Reading a nanobody interface, one mutation at a time

Our target was a response regulator of the LytR/AlgR family from Blautia, a family of bacterial proteins best known for controlling genes by binding DNA. The chain we worked with may be only one domain of it.

Target sequence: MDITYVENIGRNVRYNLQSGRKIEAGRRNGTFEEVVAPLADEKEFVQTHKSFFVNLKYIKSIRENHVLLDNGTEIPVAKRRKTELQNKYMAYTFGDEII

The binder was a nanobody of 124 residues, numbered here straight along the chain rather than by an antibody scheme.

Starting binder sequence: QVQLVESGGGLVQPGGSLRLSCAASGFTLSDYHIGWFRQDPGKEREFVAALDRDWGSAAYADSVKGRFTISRDNAKNTLYLQMNNPKPEDTAVYYCARQDPEYKRFRRRNADYWGQGTQVTVSS

Modelled complex:
């Protein structure tokens, strides 16, 4: 199961798959950050916005106000999250020393 | 036809400086992740520095941070590596490489085009 991004919609969390499928996880137990924390431990995810958690693997480009995904989806980037996004994107893209 | 041509290698004293150039033709440098690798004989090419296509931000291997600076001149379609305070362990053949856009990570195995390399020798 290949997740492209996770979206917080009210108390519901939507997992958007590479296939185009969407999985509704139902009413979340805790904050959005707490629910996505298992993915946050993975090197390939970053939070771009209070309501969006994005898999770096599927980012096509990073624009001024959003990331563009390979499938054409645009995900907003909050101003205060731009530096963290860029740091994680650069580490994902260039920073793997093994293999 | 895509081509990368390195130049500027040579002998340099420890604590000196040297600037490498990589002239690109057949594509626009700023459209790709682009950067430098280096290789000792019998070893695999190791990452040195790269520029990100989206922001033009630089990434560096830990061993060269603070000493080397990557840059580009878009008008000349040329990538540079400024090597300040080189050390004997920086002796290597330096290669310019372009990321295959099908891949997300800038890795030696994900490059689609390489230059011929330019030798840098730092005297001991």
């Amino acid at each position: 199961m290949d997740i492209t991004y996770v979206e917080n919609i009210g108390r519901n969390v939507r997992y958007n798959l590479q296939s185009g499928r969407k999985i509704e996880a139902g009413r979340r137990n805790g904050t959005f950050e707490e629910v996505v924390a298992p993915l946050a431990d993975e090197k390939e995810f970053v939070q771009t916005h209070k309501s969006f958690f994005v898999n770096l693997k599927y980012i096509k480009s990073i624009r001024e106000n959003h990331v563009l995904l390979d499938n054409g989806t645009e995900i907003p980037v909050a101003k205060r999250r731009k530096t963290e996004l860029q740091n994680k994107y650069m580490a994902y893209t260039f920073g793997d020393e093994i293999i | 036809q895509v081509q990368l041509v390195e130049s500027g290698g040579g002998l340099v004293q420890p604590g000196g400086s040297l600037r490498l150039s990589c002239a690109a033709s057949g594509f626009t440098l700023s459209d790709y992740h682009i950067g430098w690798f280096r290789q000792d004989p019998g070893k695999e090419r190791e990452f040195v520095a790269a520029l990100d296509r989206d922001w033009g931000s630089a990434a560096y291997a830990d061993s060269v941070k603070g000493r080397f600076t990557i840059s580009r001149d878009n008008a000349k379609n040329t990538l540079y590596l400024q090597m300040n305070n080189p050390k004997p362990e920086d002796t290597a053949v330096y290669y310019c490489a372009r990321q295959d856009p099908e891949y997300k990570r800038f890795r030696r195995r994900n490059a689609d085009y390489w230059g011929q390399g330019t030798q840098v020798t730092v005297s001991s």

Nothing I describe was measured: the structures were computed, and each change in binding reflects how a structure prediction model rated that variant's interface.

The modelled site combined a helical surface, including the target's Q86, Y89, M90, Y92, T93 and F94, with a strand edge at K60, S61 and I62, and nearby loops containing I59, D70, G95 and D96. In the starting design, the binder's second loop covered much of this. Its W55 lay against the target's I62 and Q86, S57 hydrogen-bonded to Q86, and R53 reached the backbone of K60. From the third loop, the binder's K104 formed a salt bridge with the target's D70, R105 rested on Y92, and R107 hydrogen-bonded to the backbone of T93. F106 paired with T93 backbone to backbone and covered F94. In the first loop, H33 touched T93 and F94.

Carrying H33Y + W55I + R107N, the binder was predicted to form a weaker interaction with the target than the starting design did, so the start was kept. The new Y33 gained a hydrogen bond to the target's Y89, but I55 lost its hold on Q86 and N107 lost the hydrogen bond to the backbone of T93. A smaller side chain at 55 probably covered less of the target, though three mutations moved together and none can be blamed alone.

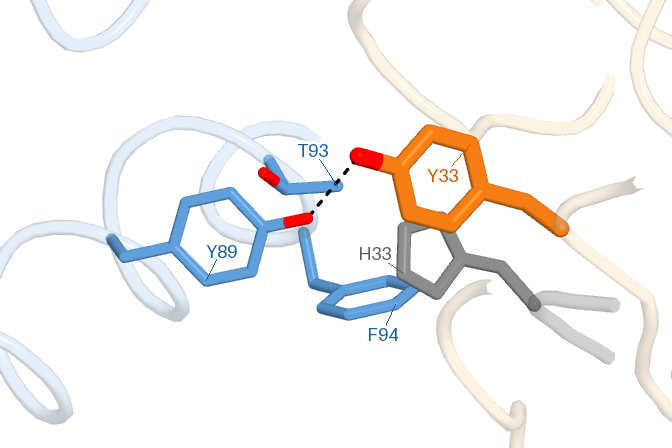
Close-up of H33Y, with the target's Y89, T93 and F94 drawn; the old side chain is gray, the new one orange and the target's residues blue. Only one of the repeated predictions is pictured each time, with dashes for its possible hydrogen bonds; the text follows the consensus of the predictions, so the two can differ.

The R53N + R105L + R107I mutant was likely to bind the target far less avidly than the best design so far, which was still the start. Before, the binder's R53 and R107 hydrogen-bonded to the backbones of the target's K60 and T93, and R105 lay on Y92. Afterward, the model could not settle on a position for any of the three new side chains. Removing three positive charges beside a site that includes the target's D70 and D96 may have hurt, but the shares cannot be separated.

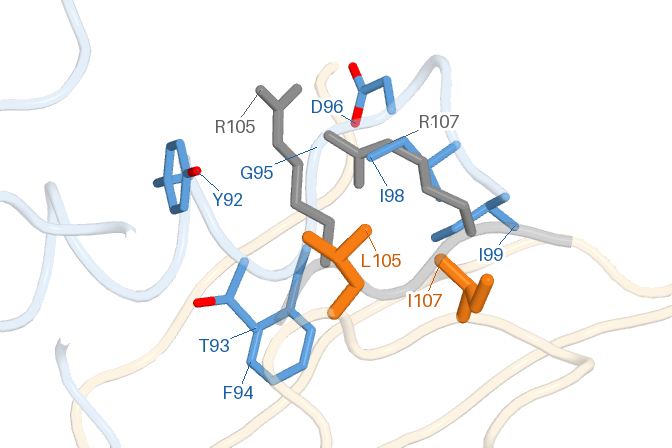
Close-up of R105L and R107I, with the target's Y92, T93, F94, G95, D96, I98 and I99 drawn.

The summary for R105H was a severe predicted setback, and the start stayed in place. This time the mutation stood alone. The binder's R105 had rested against the target's Y92, while H105 had no reliable placement at all. Histidine is shorter than arginine and usually carries less positive charge, so it was probably a poor substitute here.

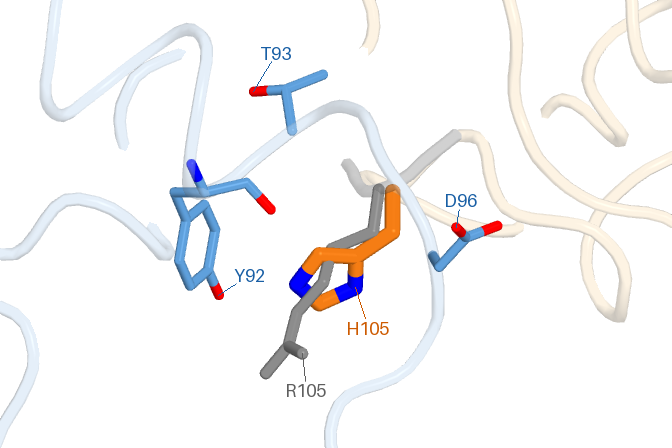
Close-up of R105H, with the target's Y92, T93 and D96 drawn.

With R53K entered against the start, predicted binding improved, and this mutant became the best design so far. Both the old arginine and the new lysine hydrogen-bonded to the backbone of the target's K60, and both are positively charged. The listed contacts therefore do not explain the gain; they show only that lysine could do the same visible job.

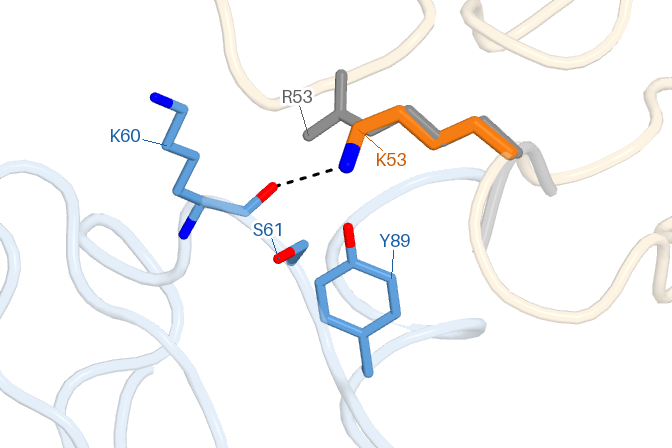
Close-up of R53K, with the target's K60, S61 and Y89 drawn.

Carrying S57P, the binder was expected to form a much weaker interaction than the best design so far, and the mutation was dropped. S57 had hydrogen-bonded to the target's Q86 and lain against M90; P57 kept only a faint touch on M90. Proline's side chain has no polar group to offer Q86, which is a likely part of the loss. Neighbors shifted too: the binder's W55 came away from the target's Y89, and D54 lost its hydrogen bond to that same tyrosine.

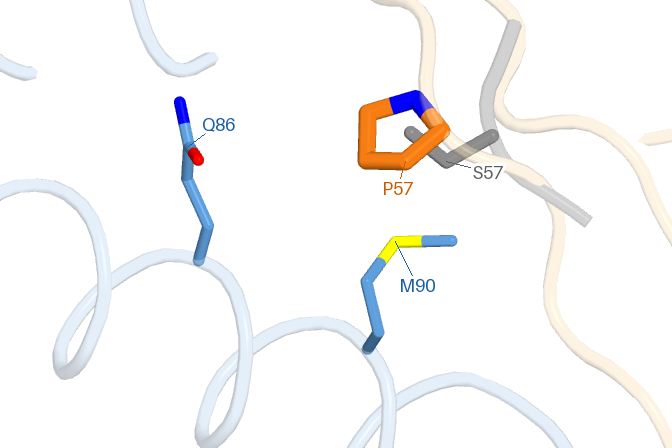
Close-up of S57P, with the target's Q86 and M90 drawn.

The I34V + Q99L + A111L mutant was likely to bind the target more avidly than the best design so far, and all three mutations were carried forward. None of these binder positions had a steady contact with the target, before or after. The contacts offer no explanation, then, and because the three arrived together, we cannot say which of them mattered.

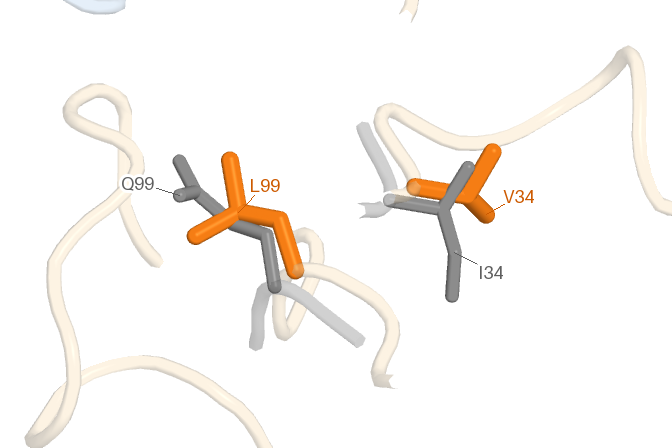
Close-up of I34V and Q99L, with no target residue close enough to be drawn.

The summary for R105V was a predicted setback, so arginine was retained. In the current best, the binder's R105 both rested on the target's Y92 and hydrogen-bonded to its backbone. V105 kept the first contact but not the second, since valine has no polar group in its side chain. The neighboring R107 also lost its hydrogen bond to the backbone of T93. Greasy contact with Y92 alone was probably not enough.

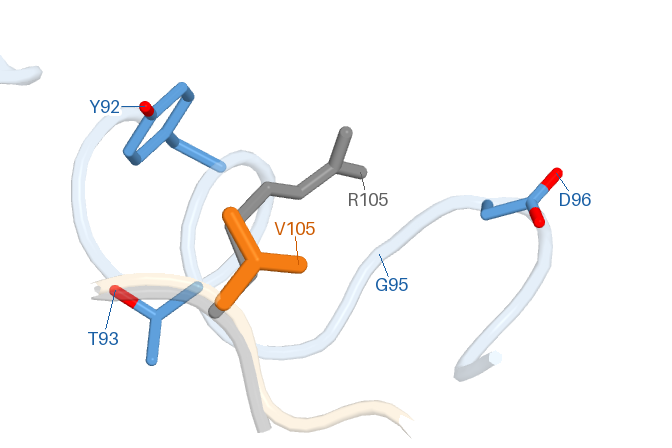
Close-up of R105V, with the target's Y92, T93, G95 and D96 drawn.

With D54Y entered against the best design so far, predicted binding improved, and the tyrosine was kept. The binder's D54 had touched the target's S61 and I62 and hydrogen-bonded to Y89. Y54 gave up that hydrogen bond but laid its larger side chain against Y89 as well as S61 and I62, and still hydrogen-bonded to the backbone of I62. The broader aromatic surface probably suited this patch, even though K53 lost its hydrogen bond to K60 along the way.

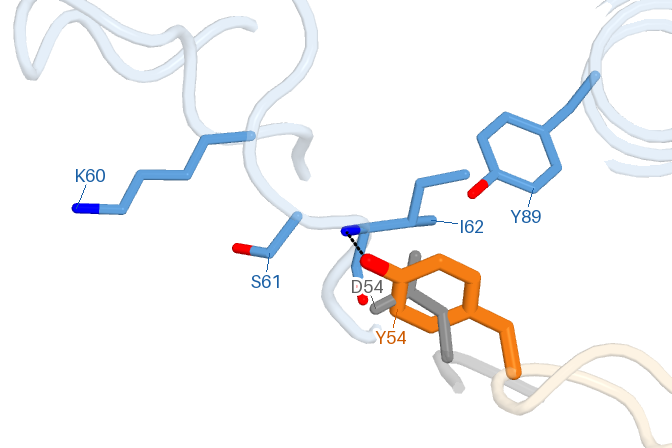
Close-up of D54Y, with the target's K60, S61, I62 and Y89 drawn.

Carrying W55N, the binder was predicted to form a far weaker interaction than the best design so far, and tryptophan stayed. By now the binder's W55 was covering four target residues: I62, Q86, Y89 and M90. N55 kept only a slight touch on Q86. Asparagine is small and polar, so it likely left the greasy part of this surface uncovered.

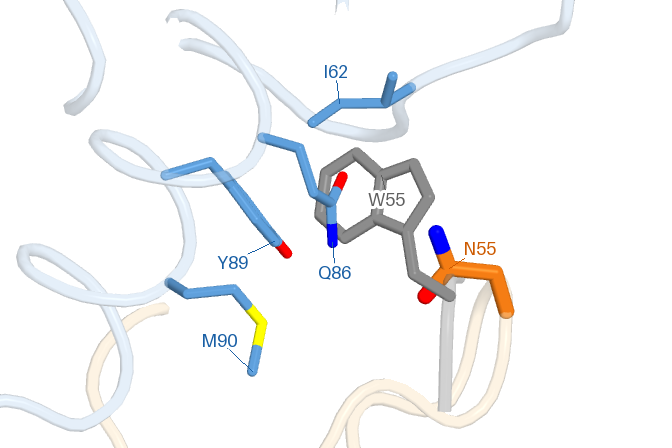
Close-up of W55N, with the target's I62, Q86, Y89 and M90 drawn.

The S57Q mutant was likely to bind the target about as well as the best design so far, which was left unchanged. Like S57, Q57 hydrogen-bonded to the target's Q86 and lay against M90. Glutamine is longer than serine but also polar, which probably explains why it could stand in.

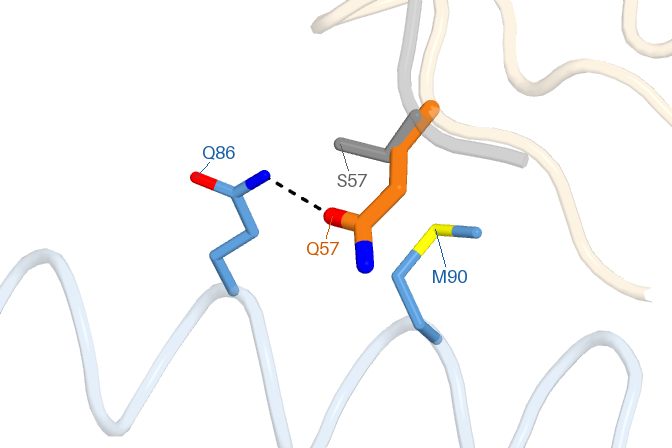
Close-up of S57Q, with the target's Q86 and M90 drawn.

The summary for D52Y was a large predicted setback, and the aspartate was kept. This one is instructive, because the new side chain touched more of the target. D52 had met M90 and F94; Y52 met those two plus I62 and Y89. Yet the binder's H33 lost its contacts with Y89, including a hydrogen bond, and Y54 lost its hydrogen bond to the backbone of I62. The bulkier tyrosine may have crowded out its neighbors.

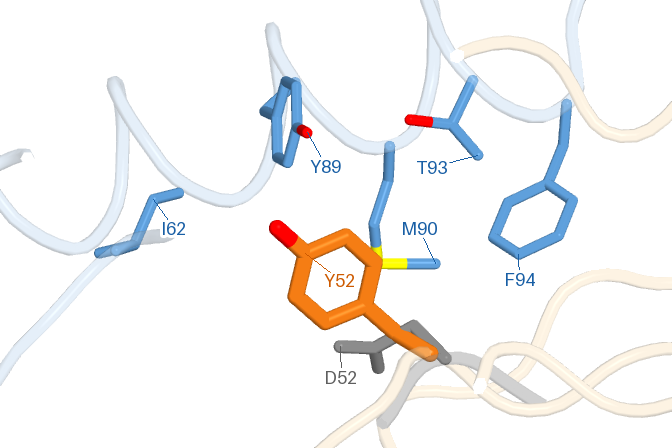
Close-up of D52Y, with the target's I62, Y89, M90, T93 and F94 drawn.

With Y54F entered against the best design so far, predicted binding was essentially unchanged, and Y54 remained. F54 still covered the target's S61, I62 and Y89 but lost the hydrogen bond to the backbone of I62. The aromatic ring, which both residues share, probably matters more here than the hydroxyl.

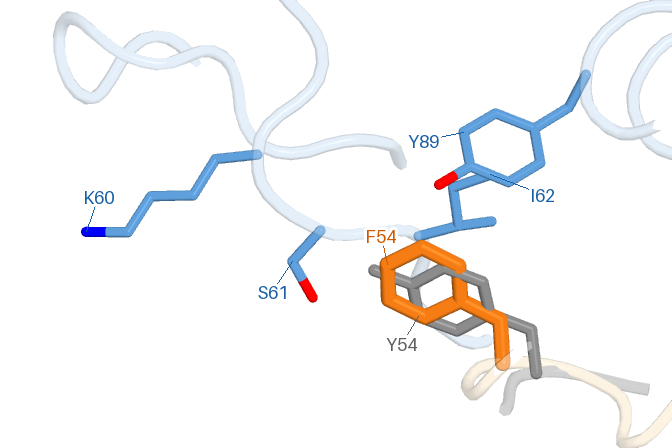
Close-up of Y54F, with the target's K60, S61, I62 and Y89 drawn.

Carrying L51E, the binder was expected to form an interaction that matched the best design so far, so nothing was carried forward. Both L51 and E51 only grazed the target's F94. With so little contact, even a switch from greasy to charged probably had little to act on.

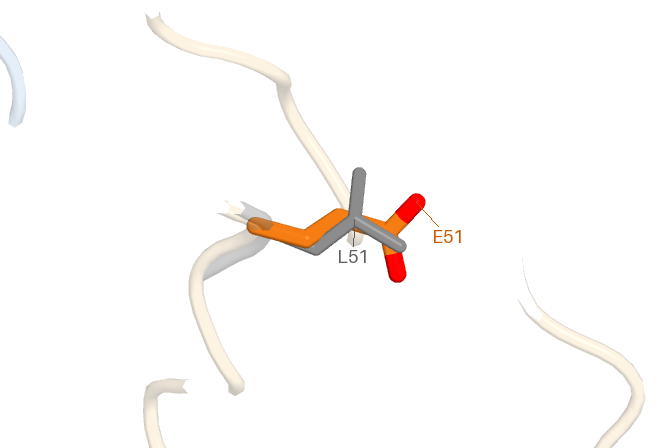
Close-up of L51E, with no target residue close enough to be drawn.

The L51F mutant was likely to bind the target about as well as the best design so far, and leucine stayed. F51 again made only marginal contact with F94. The binder's F106 gained a contact with the target's T93, but without a predicted benefit. Added bulk at 51 probably did not reach the target usefully.

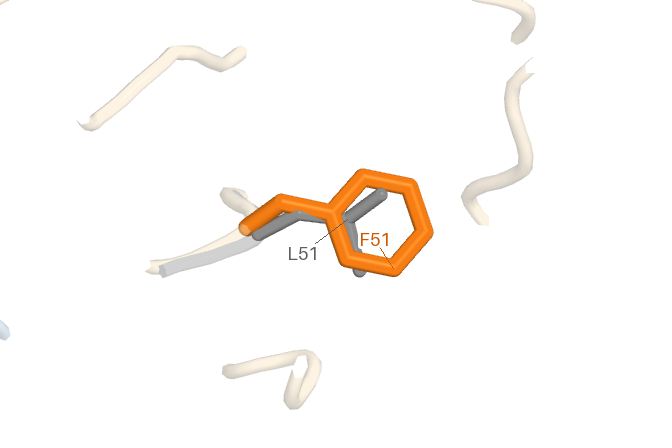
Close-up of L51F, with no target residue close enough to be drawn.

The summary for L51I + Y54Q + K104D was a large predicted setback, and none of it was kept. I51 still only brushed F94, and Q54 held on to S61, I62 and Y89 while adding hydrogen bonds. At 104, the binder's lysine had formed a salt bridge with the target's D70 and hydrogen bonds to the backbones of K57 and I59; D104 lost all of these. Placing a negative charge near D70 is a plausible cause, but this mutant does not isolate it.

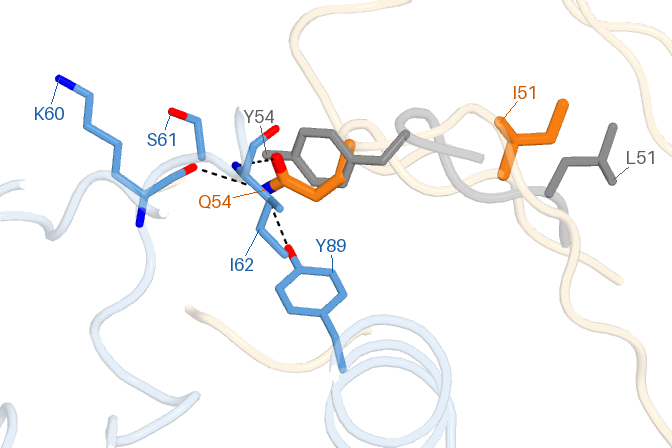
Close-up of Y54Q and L51I, with the target's K60, S61, I62 and Y89 drawn.

With H33F + W55F + R107L entered against the best design so far, predicted binding deteriorated sharply, and all three mutations were set aside. F33 lost the hydrogen bond to the target's Y89, F55 lost contact with M90, and L107 no longer met the target steadily, where R107 had hydrogen-bonded to the backbones of T93 and G95. Lost polar contacts probably contributed, but the three effects remain tangled.

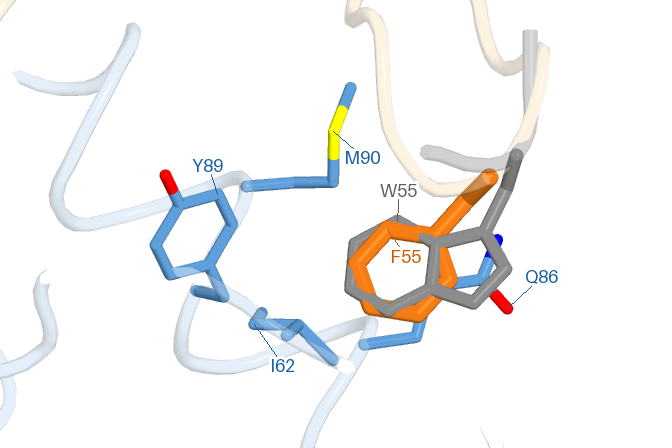
Close-up of W55F, with the target's I62, Q86, Y89 and M90 drawn.

Carrying A59Y, the binder was predicted to form an interaction about equal to that of the best design so far, which again stood. A59 had touched the target's F94; Y59 reached M90 and G95 as well. The extra contacts brought no predicted gain, and the contact list does not say why.

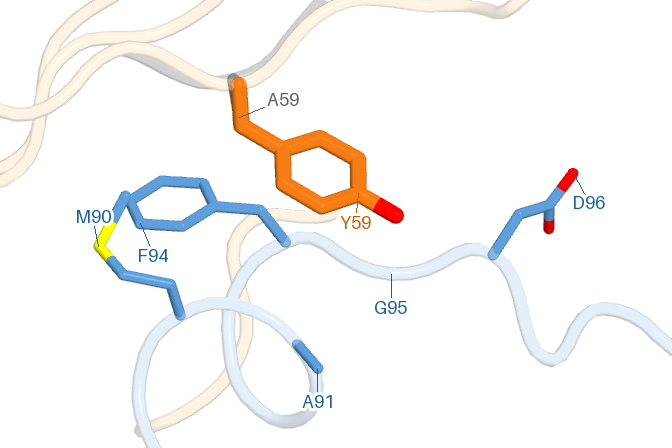
Close-up of A59Y, with the target's M90, A91, F94, G95 and D96 drawn.

The overall best was therefore the design carrying R53K, I34V + Q99L + A111L and D54Y. Its predicted binding was far better than the start's, with a confidently modelled interface.

Final binder sequence: QVQLVESGGGLVQPGGSLRLSCAASGFTLSDYHVGWFRQDPGKEREFVAALDKYWGSAAYADSVKGRFTISRDNAKNTLYLQMNNPKPEDTAVYYCARLDPEYKRFRRRNLDYWGQGTQVTVSS

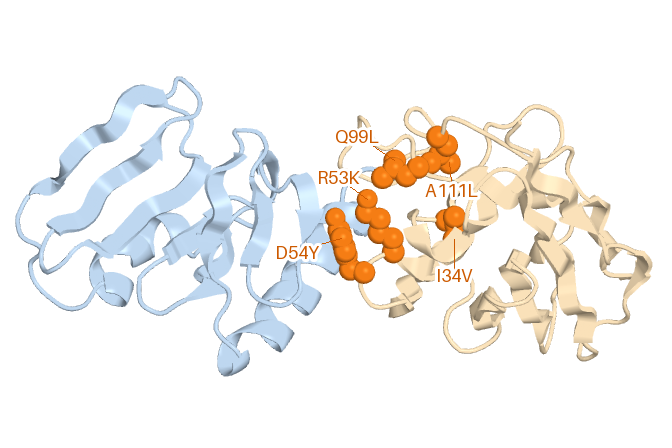
The whole final complex, target pale blue and binder pale orange, with the side chains that differ from the start as orange spheres.

So what did this target want from a binder? The predictions favored a broad aromatic side chain at 55, where tryptophan covered the target's I62, Q86, Y89 and M90. Asparagine alone was costly there; isoleucine and phenylalanine appeared only in losing combinations. At 54, they favored an aromatic ring over aspartate, with or without a hydroxyl. At 57, they favored a polar side chain that could hydrogen-bond to Q86: serine and glutamine served equally, and proline did not.

In the third loop, arginine at 105 was the clearest requirement, since histidine and valine each weakened predicted binding on their own. K104, facing the target's D70, and R107, reaching the backbones of T93 and G95, looked valuable too, but were changed only alongside other residues. The same caution applies to H33 and its hydrogen bond to Y89. At 53, lysine was favored over arginine for reasons the contacts do not show.

The predictions also advised against replacing D52 with bulky tyrosine, however many contacts it gains. Positions 51 and 59 tolerated the single changes tried, so they offered little leverage. Finally, the helpful trio at 34, 99 and 111 is a reminder that residues away from the target can matter, even when we cannot say how.